The target is a putative chitinase from Deinococcus, possibly a single domain of the full protein.

Target sequence: MITAQLLNTLCPRLAPARATEIAQGLQTAAIPAGITTPARAAAFVAQLAHESCAFQYSEEIWGPTDAQRRYEGRADLGNTQKGDGYRYRGRGWIQLTGRHNYRRFGQKLGLDLEGNPDLAARADVAAKLAAAYWTDRGLNAYADQGDFREITRRINGGYNGLADRERYYGLASTFLASQPAQAGRVFLIDGGGKEVLWNGQPTKYGGVDLNKELVEQLRLVYPAPGGPWTYEGLKVWRRQNGDLVLERAK

The binder is a 119-residue nanobody (VHH) that starts as: QVQLVESGGGLVQAGGSLRLSCAASGSISSAYFAGWYRQAPGKQRELVAAIISSGSTEYADSVKGRFTISRDNAKNTVYLQMNSLKPGDTAVYYCNLDRLEGFRVREYWGQGTQVTVSS

Modelled complex:
Amino acid sequence: MITAQLLNTLCPRLAPARATEIAQGLQTAAIPAGITTPARAAAFVAQLAHESCAFQYSEEIWGPTDAQRRYEGRADLGNTQKGDGYRYRGRGWIQLTGRHNYRRFGQKLGLDLEGNPDLAARADVAAKLAAAYWTDRGLNAYADQGDFREITRRINGGYNGLADRERYYGLASTFLASQPAQAGRVFLIDGGGKEVLWNGQPTKYGGVDLNKELVEQLRLVYPAPGGPWTYEGLKVWRRQNGDLVLERAK
Amino acid sequence: QVQLVESGGGLVQAGGSLRLSCAASGSISSAYFAGWYRQAPGKQRELVAAIISSGSTEYADSVKGRFTISRDNAKNTVYLQMNSLKPGDTAVYYCNLDRLEGFRVREYWGQGTQVTVSS
Repeated sequence: MITAQLLNTLCPRLAPARATEIAQGLQTAAIPAGITTPARAAAFVAQLAHESCAFQYSEEIWGPTDAQRRYEGRADLGNTQKGDGYRYRGRGWIQLTGRHNYRRFGQKLGLDLEGNPDLAARADVAAKLAAAYWTDRGLNAYADQGDFREITRRINGGYNGLADRERYYGLASTFLASQPAQAGRVFLIDGGGKEVLWNGQPTKYGGVDLNKELVEQLRLVYPAPGGPWTYEGLKVWRRQNGDLVLERAK
Repeated sequence: QVQLVESGGGLVQAGGSLRLSCAASGSISSAYFAGWYRQAPGKQRELVAAIISSGSTEYADSVKGRFTISRDNAKNTVYLQMNSLKPGDTAVYYCNLDRLEGFRVREYWGQGTQVTVSS
């Protein structure tokens, strides 16, 4: 759903290889965050495009300005140790800033971002941070309601840049609405290695709760033929005819 | 987007007083830093007075005891009371404020107000 083509629609000057890298990171992070509908995905990428200057910067450009000098010792950032202002400058698509935020979101991701802050600027980690922030702010519910203004308010405490964010949102919504429907059967590999057509009913399969919501997520994650990919306890293939094939990863 | 508009500048005789106001178009209650800078012709911009969210204040040595910064979060306004003005206080005065918006620190500047102190 979040593809290089979507990102290039929002951000025409983004180089194709960079758009692919960013889109792969964002799509991978979006799945566990439940950013798996067109409404949620459109709102998510629109906000990130605004916050990152069309994905041009994953790290704050350091002068320092007077505001940047004040990062040092700043209590609301948790920058209580010498050198913290520069060390914990903004990184990623959401511009994660401050020792406290690096520690808190590092813990959410299972990464030592406090000890290794440069990781937050990597496209894959930056995407995980953006998805974690989205989840922390409960933004999926507002995306489902089409309440993009409330999403904006919850992200920045007001409506700063709303016109620009809405421009991205319109572009993303239009692009996603124009995408072909993804159709196909779902096959499960049984204990004898044979493909068995899934009947569409909720099923325990290899420790995973297989249901229509999970299948929709897999079709969004893997929109083109290929595989195998690993998704939680499953190996996943997508055939050229649109069929999914699922196998237990263990 | 926060917009800052300064007012209260003008021409004043040495020894006089002025009160500068900086009206913000959005809430300042979440701003960590609010301050006044000044820039005289041919000189670099310098911090004159600052107030942070805790209420702590800081002043340039040249204005200590003469200038007082304050903020009124209910009115979204930052003030600079300038007493015992000297010709050396002649400058364009700029309001500056920062806010943590999401995780990002954003800095805002006004367009400035002229203060001219005649001898």

Numbering runs sequentially along each chain, with no antibody scheme. The target site is mostly helical. It includes a basic patch at R70 and R74, flanked by D66 and D76, a largely hydrophobic pocket lined by I94, L96, N101, F105 and Y133, and an acidic spot at E51.

In the starting nanobody, Y32 and F33 of CDR1 lie against the basic patch, where D98 and E107 of CDR3 form salt bridges. CDR3 also puts F103 in the pocket and brings R104 and R106 to the acidic spot.

All structures and effects here come from comparing computed models, not from measurement. Each step mutates the incumbent, the best nanobody so far.

## Step 1: F33E

The modeled complex suggests that F33E greatly loosens binding relative to the starting design. The CDR1 phenylalanine rests against target R70, whereas the glutamate variant has no reliable pose. A complementary charge seems a poor substitute for a ring beside this arginine.

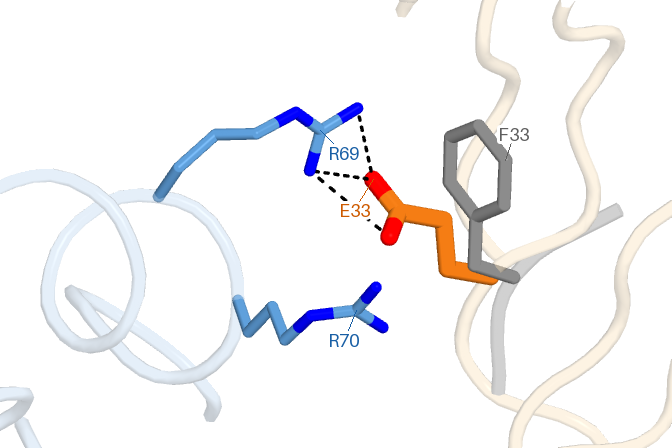
F33E near target R69 and R70, with the old side chain gray, the new one orange and target residues blue. Here and below, any dashes link polar atoms that lie close in one sampled model; the text counts only contacts that most of the models share.

## Step 2: R104E

In this binder, R104E is predicted to reduce binding sharply. The CDR3 arginine hydrogen-bonds to the backbone of target E51 and touches Q95. With glutamate, the nanobody cannot be placed confidently, plausibly because two acids now face each other.

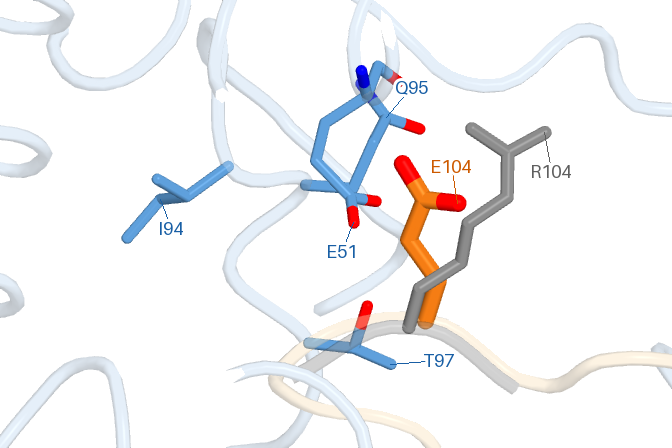
R104E laid onto the earlier pose, with target E51, I94, Q95 and T97.

## Step 3: E107D

The E107D variant probably binds better, according to the model, and becomes the incumbent. The shorter CDR3 acid still touches target A67 but gives up its salt bridge to R70. These contacts do not explain the gain.

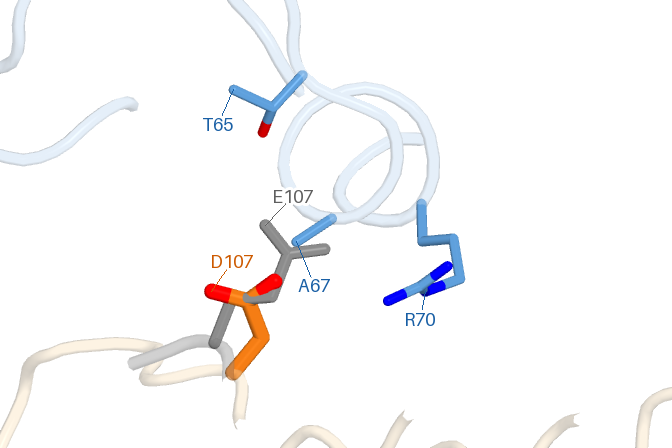
E107D beside target T65, A67 and R70.

## Step 4: Y32S

For the binder carrying Y32S, predicted association is strongly disfavored relative to the incumbent. The tyrosine lies against target R74, and no dependable pose emerges with serine, which may be too small to cover that arginine.

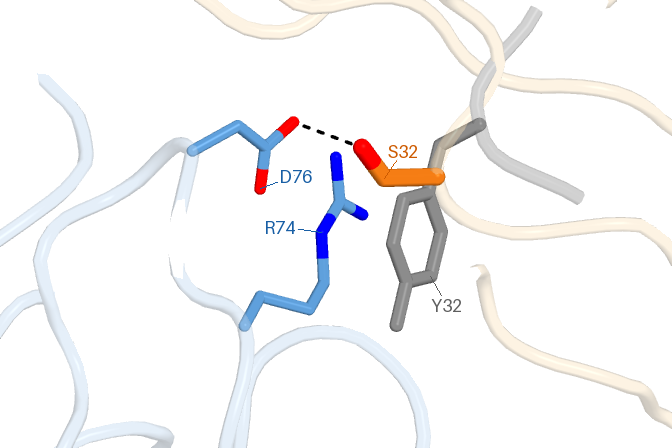
Y32S beside target R74 and D76.

## Step 5: R104Y

The R104Y variant is expected to bind less tightly than the incumbent. Tyrosine still touches target Q95 but loses the hydrogen bond to the E51 backbone. Binder F103 gains a main-chain hydrogen bond with target T97, apparently too little to offset the missing arginine.

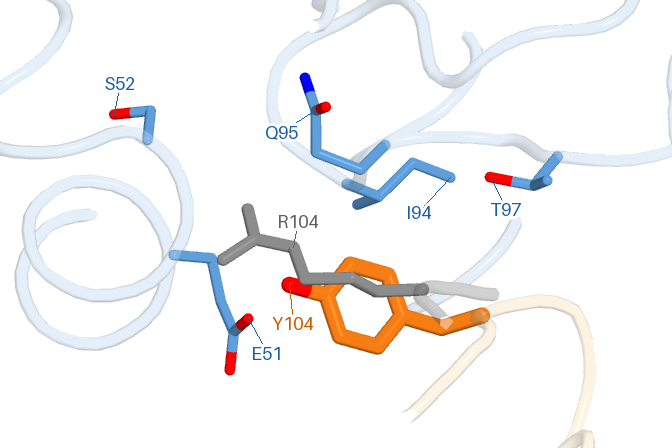
R104Y among target E51, S52, I94, Q95 and T97.

## Step 6: F33D

Here F33D is examined, and computed binding is greatly diminished. The ring against target R70 is removed and the pose becomes uncertain. Both acids fare badly here, suggesting that this position depends on packing more than on charge pairing.

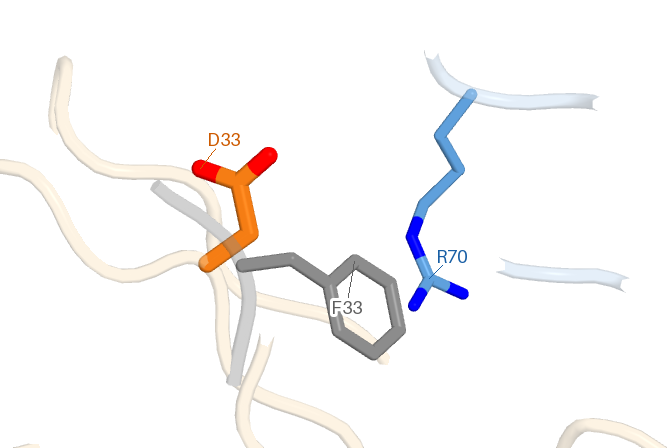
F33D laid onto the earlier pose, with target R70.

## Step 7: F33Y and A34M

Modeling suggests that F33Y with A34M loosens binding. Tyrosine preserves the contact with target R70, and binder position 34 has no lasting target contact before or after. Elsewhere, binder R106 loses its salt bridge to target E51. That loss may matter, but it cannot be assigned to either mutation.

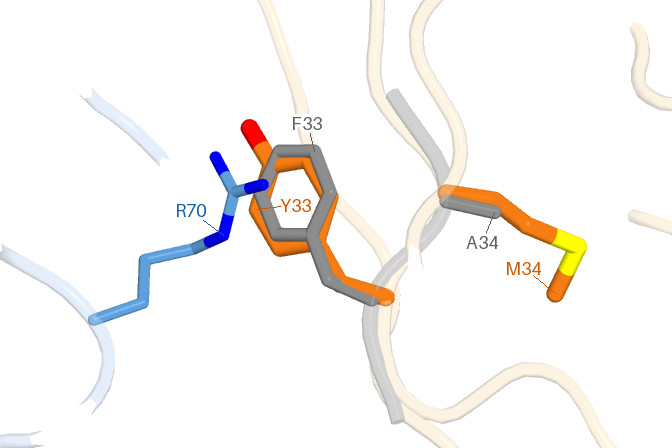
F33Y and A34M with target R70.

## Step 8: I52Y and F103Y

In this binder, I52Y with F103Y boosts predicted binding, and both are carried forward. In CDR2, Y52 grazes target R70, where isoleucine has no lasting contact. Y103 stays in the pocket, losing target I94 but adding hydrogen bonds to target R104 and D136, and its backbone pairs with that of T97. Binder Y32 also picks up target R70. This step alone cannot apportion the gain.

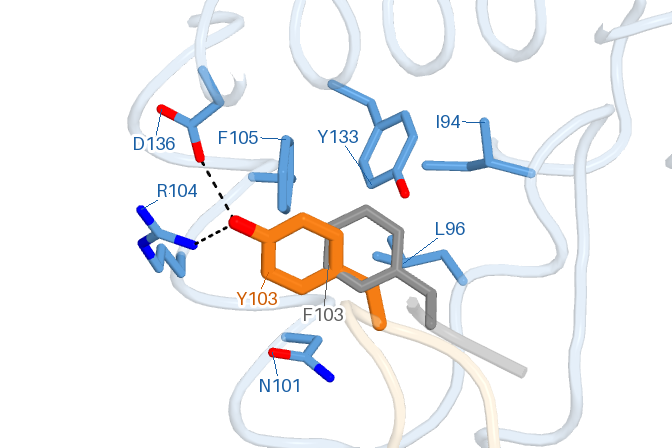
F103Y among target I94, L96, N101, R104, F105, Y133 and D136.

## Step 9: Y32D

The Y32D variant probably binds worse, by the model's estimate. Aspartate trades ring packing against target R70 and R74 for a salt bridge to R74, and sits close to the like-charged D76. Other contacts shift both ways: binder A31 gains a backbone hydrogen bond to target R74, for example, while binder Y37 loses its bond to target D66. Lost packing and repulsion may outweigh the new bonds.

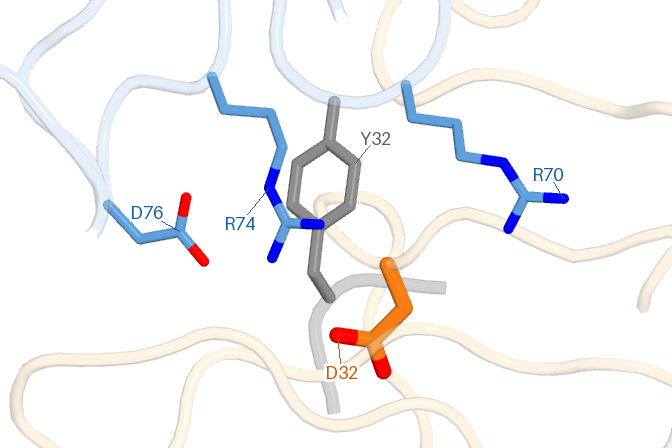
Y32D beside target R70, R74 and D76.

## Step 10: Y52N and V105N

With Y52N and V105N, modeled association is heavily disfavored. N52 loses the light contact with target R70. In CDR3, valine touches target Y71 and L77, whereas asparagine keeps Y71, drops L77 and hydrogen-bonds to R74. Reduced nonpolar contact is a plausible cause, though neither mutation is tested alone.

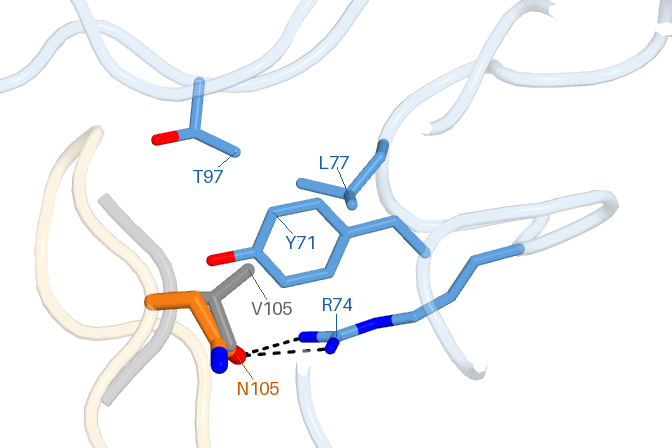
V105N among target Y71, R74, L77 and T97.

## Step 11: L100K and Y103Q

The variant with L100K and Y103Q is expected to bind far less tightly than the incumbent. Binder L100 rests on target L77, and Y103 fills the pocket. Making both more polar leaves no credible pose, perhaps because CDR3 loses two hydrophobic footholds at once.

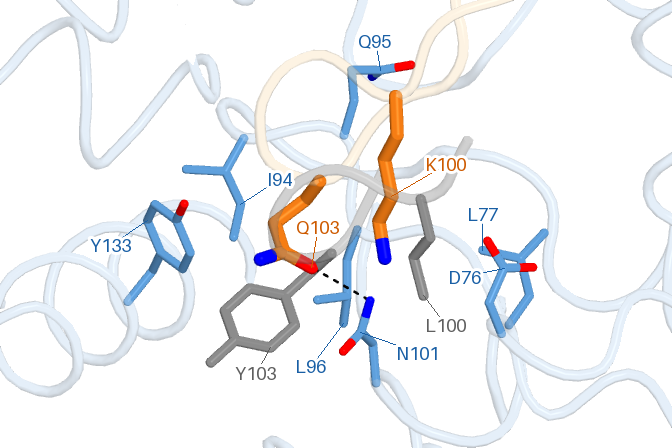
Y103Q and L100K with target D76, L77, I94, Q95, L96, N101 and Y133.

## Step 12: Y32Q

Here the mutation is Y32Q, and predicted binding is diminished. Glutamine keeps contact with target R74 and hydrogen-bonds to D76, but no longer reaches R70. Together with serine and aspartate, it suggests that a broad aromatic face suits these arginines best.

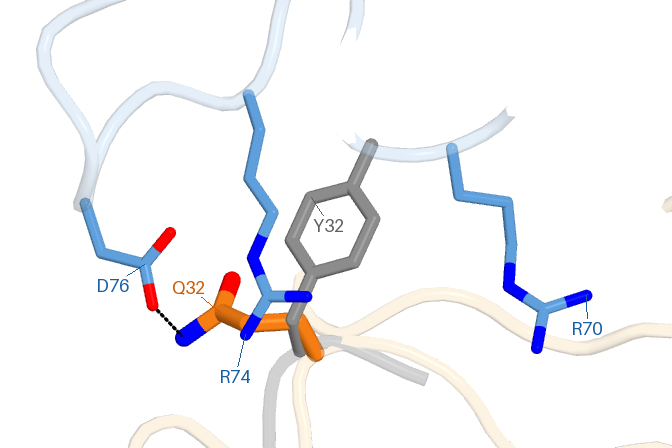
Y32Q beside target R70, R74 and D76.

## Step 13: F33G and L100Q

The model suggests that F33G with L100Q greatly loosens binding. Glycine removes the ring against target R70, while glutamine replaces the leucine on target L77 with a polar group. No reliable pose results, and either change could be responsible.

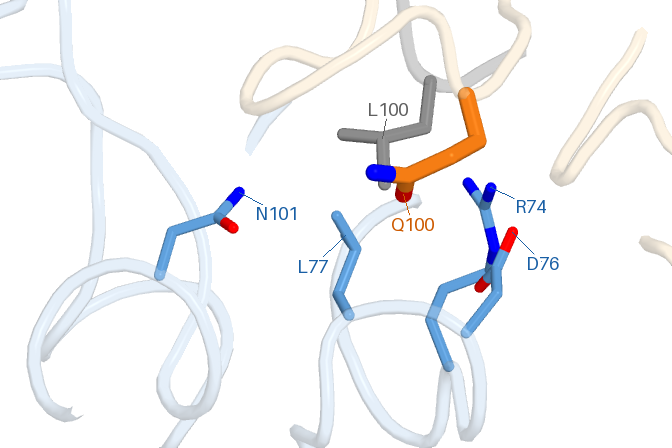
L100Q near target R74, D76, L77 and N101.

## Step 14: Y103F

In this binder, the reversion Y103F leaves predicted binding about the same, so the incumbent keeps Y103. Phenylalanine gives up the hydrogen bonds to target R104 and D136 and regains I94. The hydroxyl thus looks dispensable, which points to I52Y as the likelier source of the gain in step 8.

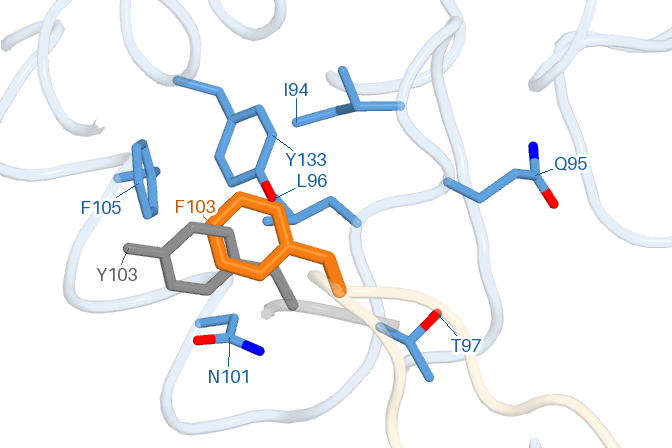
Y103F among target I94, Q95, L96, T97, N101, F105 and Y133.

## Step 15: R104Y

Made on the current incumbent, the R104Y variant probably binds far worse, as modeled. Binder R104 now forms a salt bridge with target E51, and tyrosine retains only the contact with Q95. Losing that charge pair may explain why the penalty exceeds that in step 5.

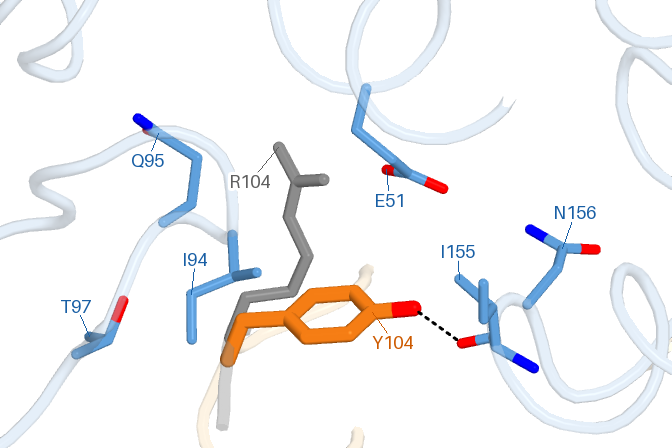
R104Y among target E51, I94, Q95, T97, I155 and N156.

## Step 16: L100P and Y103G

For the binder carrying L100P and Y103G, computed association is strongly disfavored. Proline replaces the leucine against target L77, glycine offers the pocket no side chain, and the pose becomes uncertain. Both could also distort CDR3, and their effects cannot be separated.

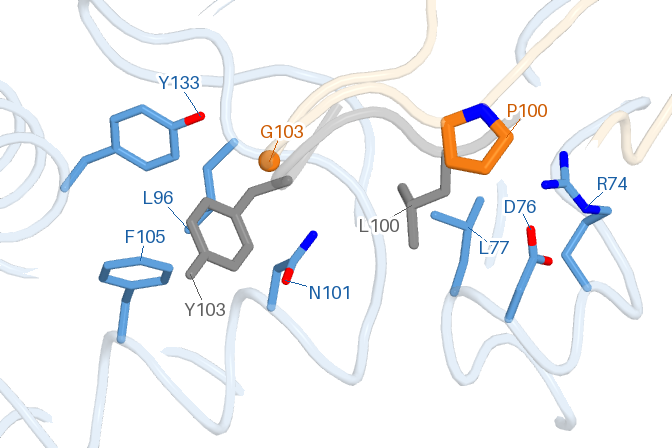
Y103G and L100P with target R74, D76, L77, L96, N101, F105 and Y133.

## Step 17: Y103M

The Y103M variant is expected to bind more tightly, and it becomes the incumbent. Methionine touches target L96, N101 and Y133 and holds T97 through backbone hydrogen bonds, while losing target F105 and the bonds to target R104 and D136. A flexible hydrophobic chain may fit the pocket more comfortably, though the contacts alone do not explain the gain.

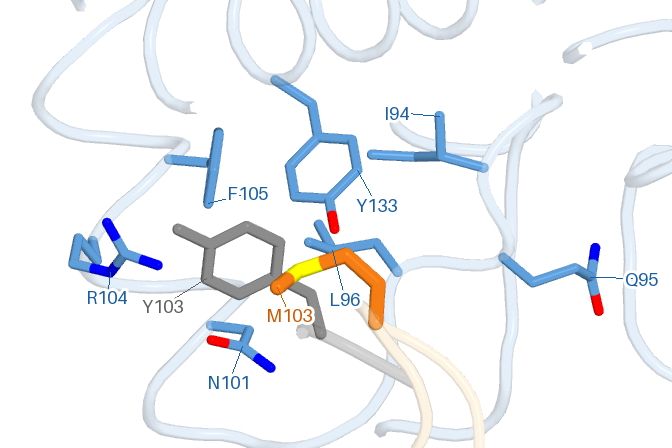
Y103M among target I94, Q95, L96, N101, R104, F105 and Y133.

## Final design

The best design carries I52Y, F103M and E107D. It is predicted to bind far better than the start, with a confidently modeled interface.

Final sequence: QVQLVESGGGLVQAGGSLRLSCAASGSISSAYFAGWYRQAPGKQRELVAAIYSSGSTEYADSVKGRFTISRDNAKNTVYLQMNSLKPGDTAVYYCNLDRLEGMRVRDYWGQGTQVTVSS

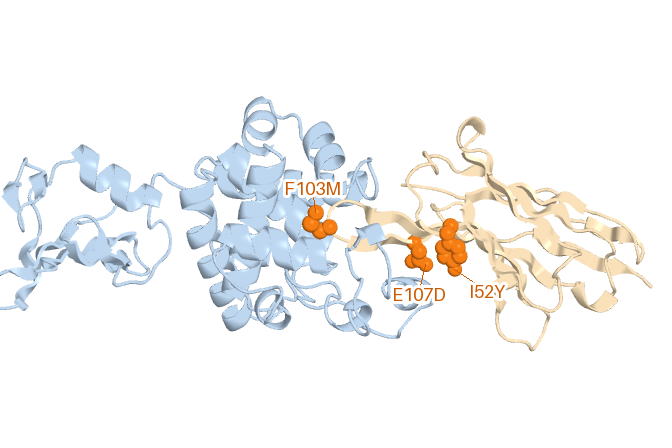
The final complex, with the target pale blue, the binder pale orange and side chains that differ from the start as orange spheres.

## What the target wants

At the target's R70 and R74, the predictions favor aromatic packing from binder Y32 and F33, alongside the unmutated D98 salt bridges and N96 hydrogen bond. Nearby, they prefer aspartate to glutamate at binder position 107, and probably tyrosine at 52.

In the pocket, they favor a sizable hydrophobic residue at binder position 103, with methionine ahead of tyrosine and phenylalanine. Target E51 suits arginine at binder position 104, supported by binder R106. Nonpolar binder L100 and V105 appear worth keeping against target L77 and Y71, although that evidence comes only from paired mutations.

The predictions disfavor replacing the CDR1 rings with acids or smaller polar residues, even beside the target's arginines. They also argue against removing the positive charge at binder position 104, or trading CDR3's hydrophobic side chains for polar groups or glycine.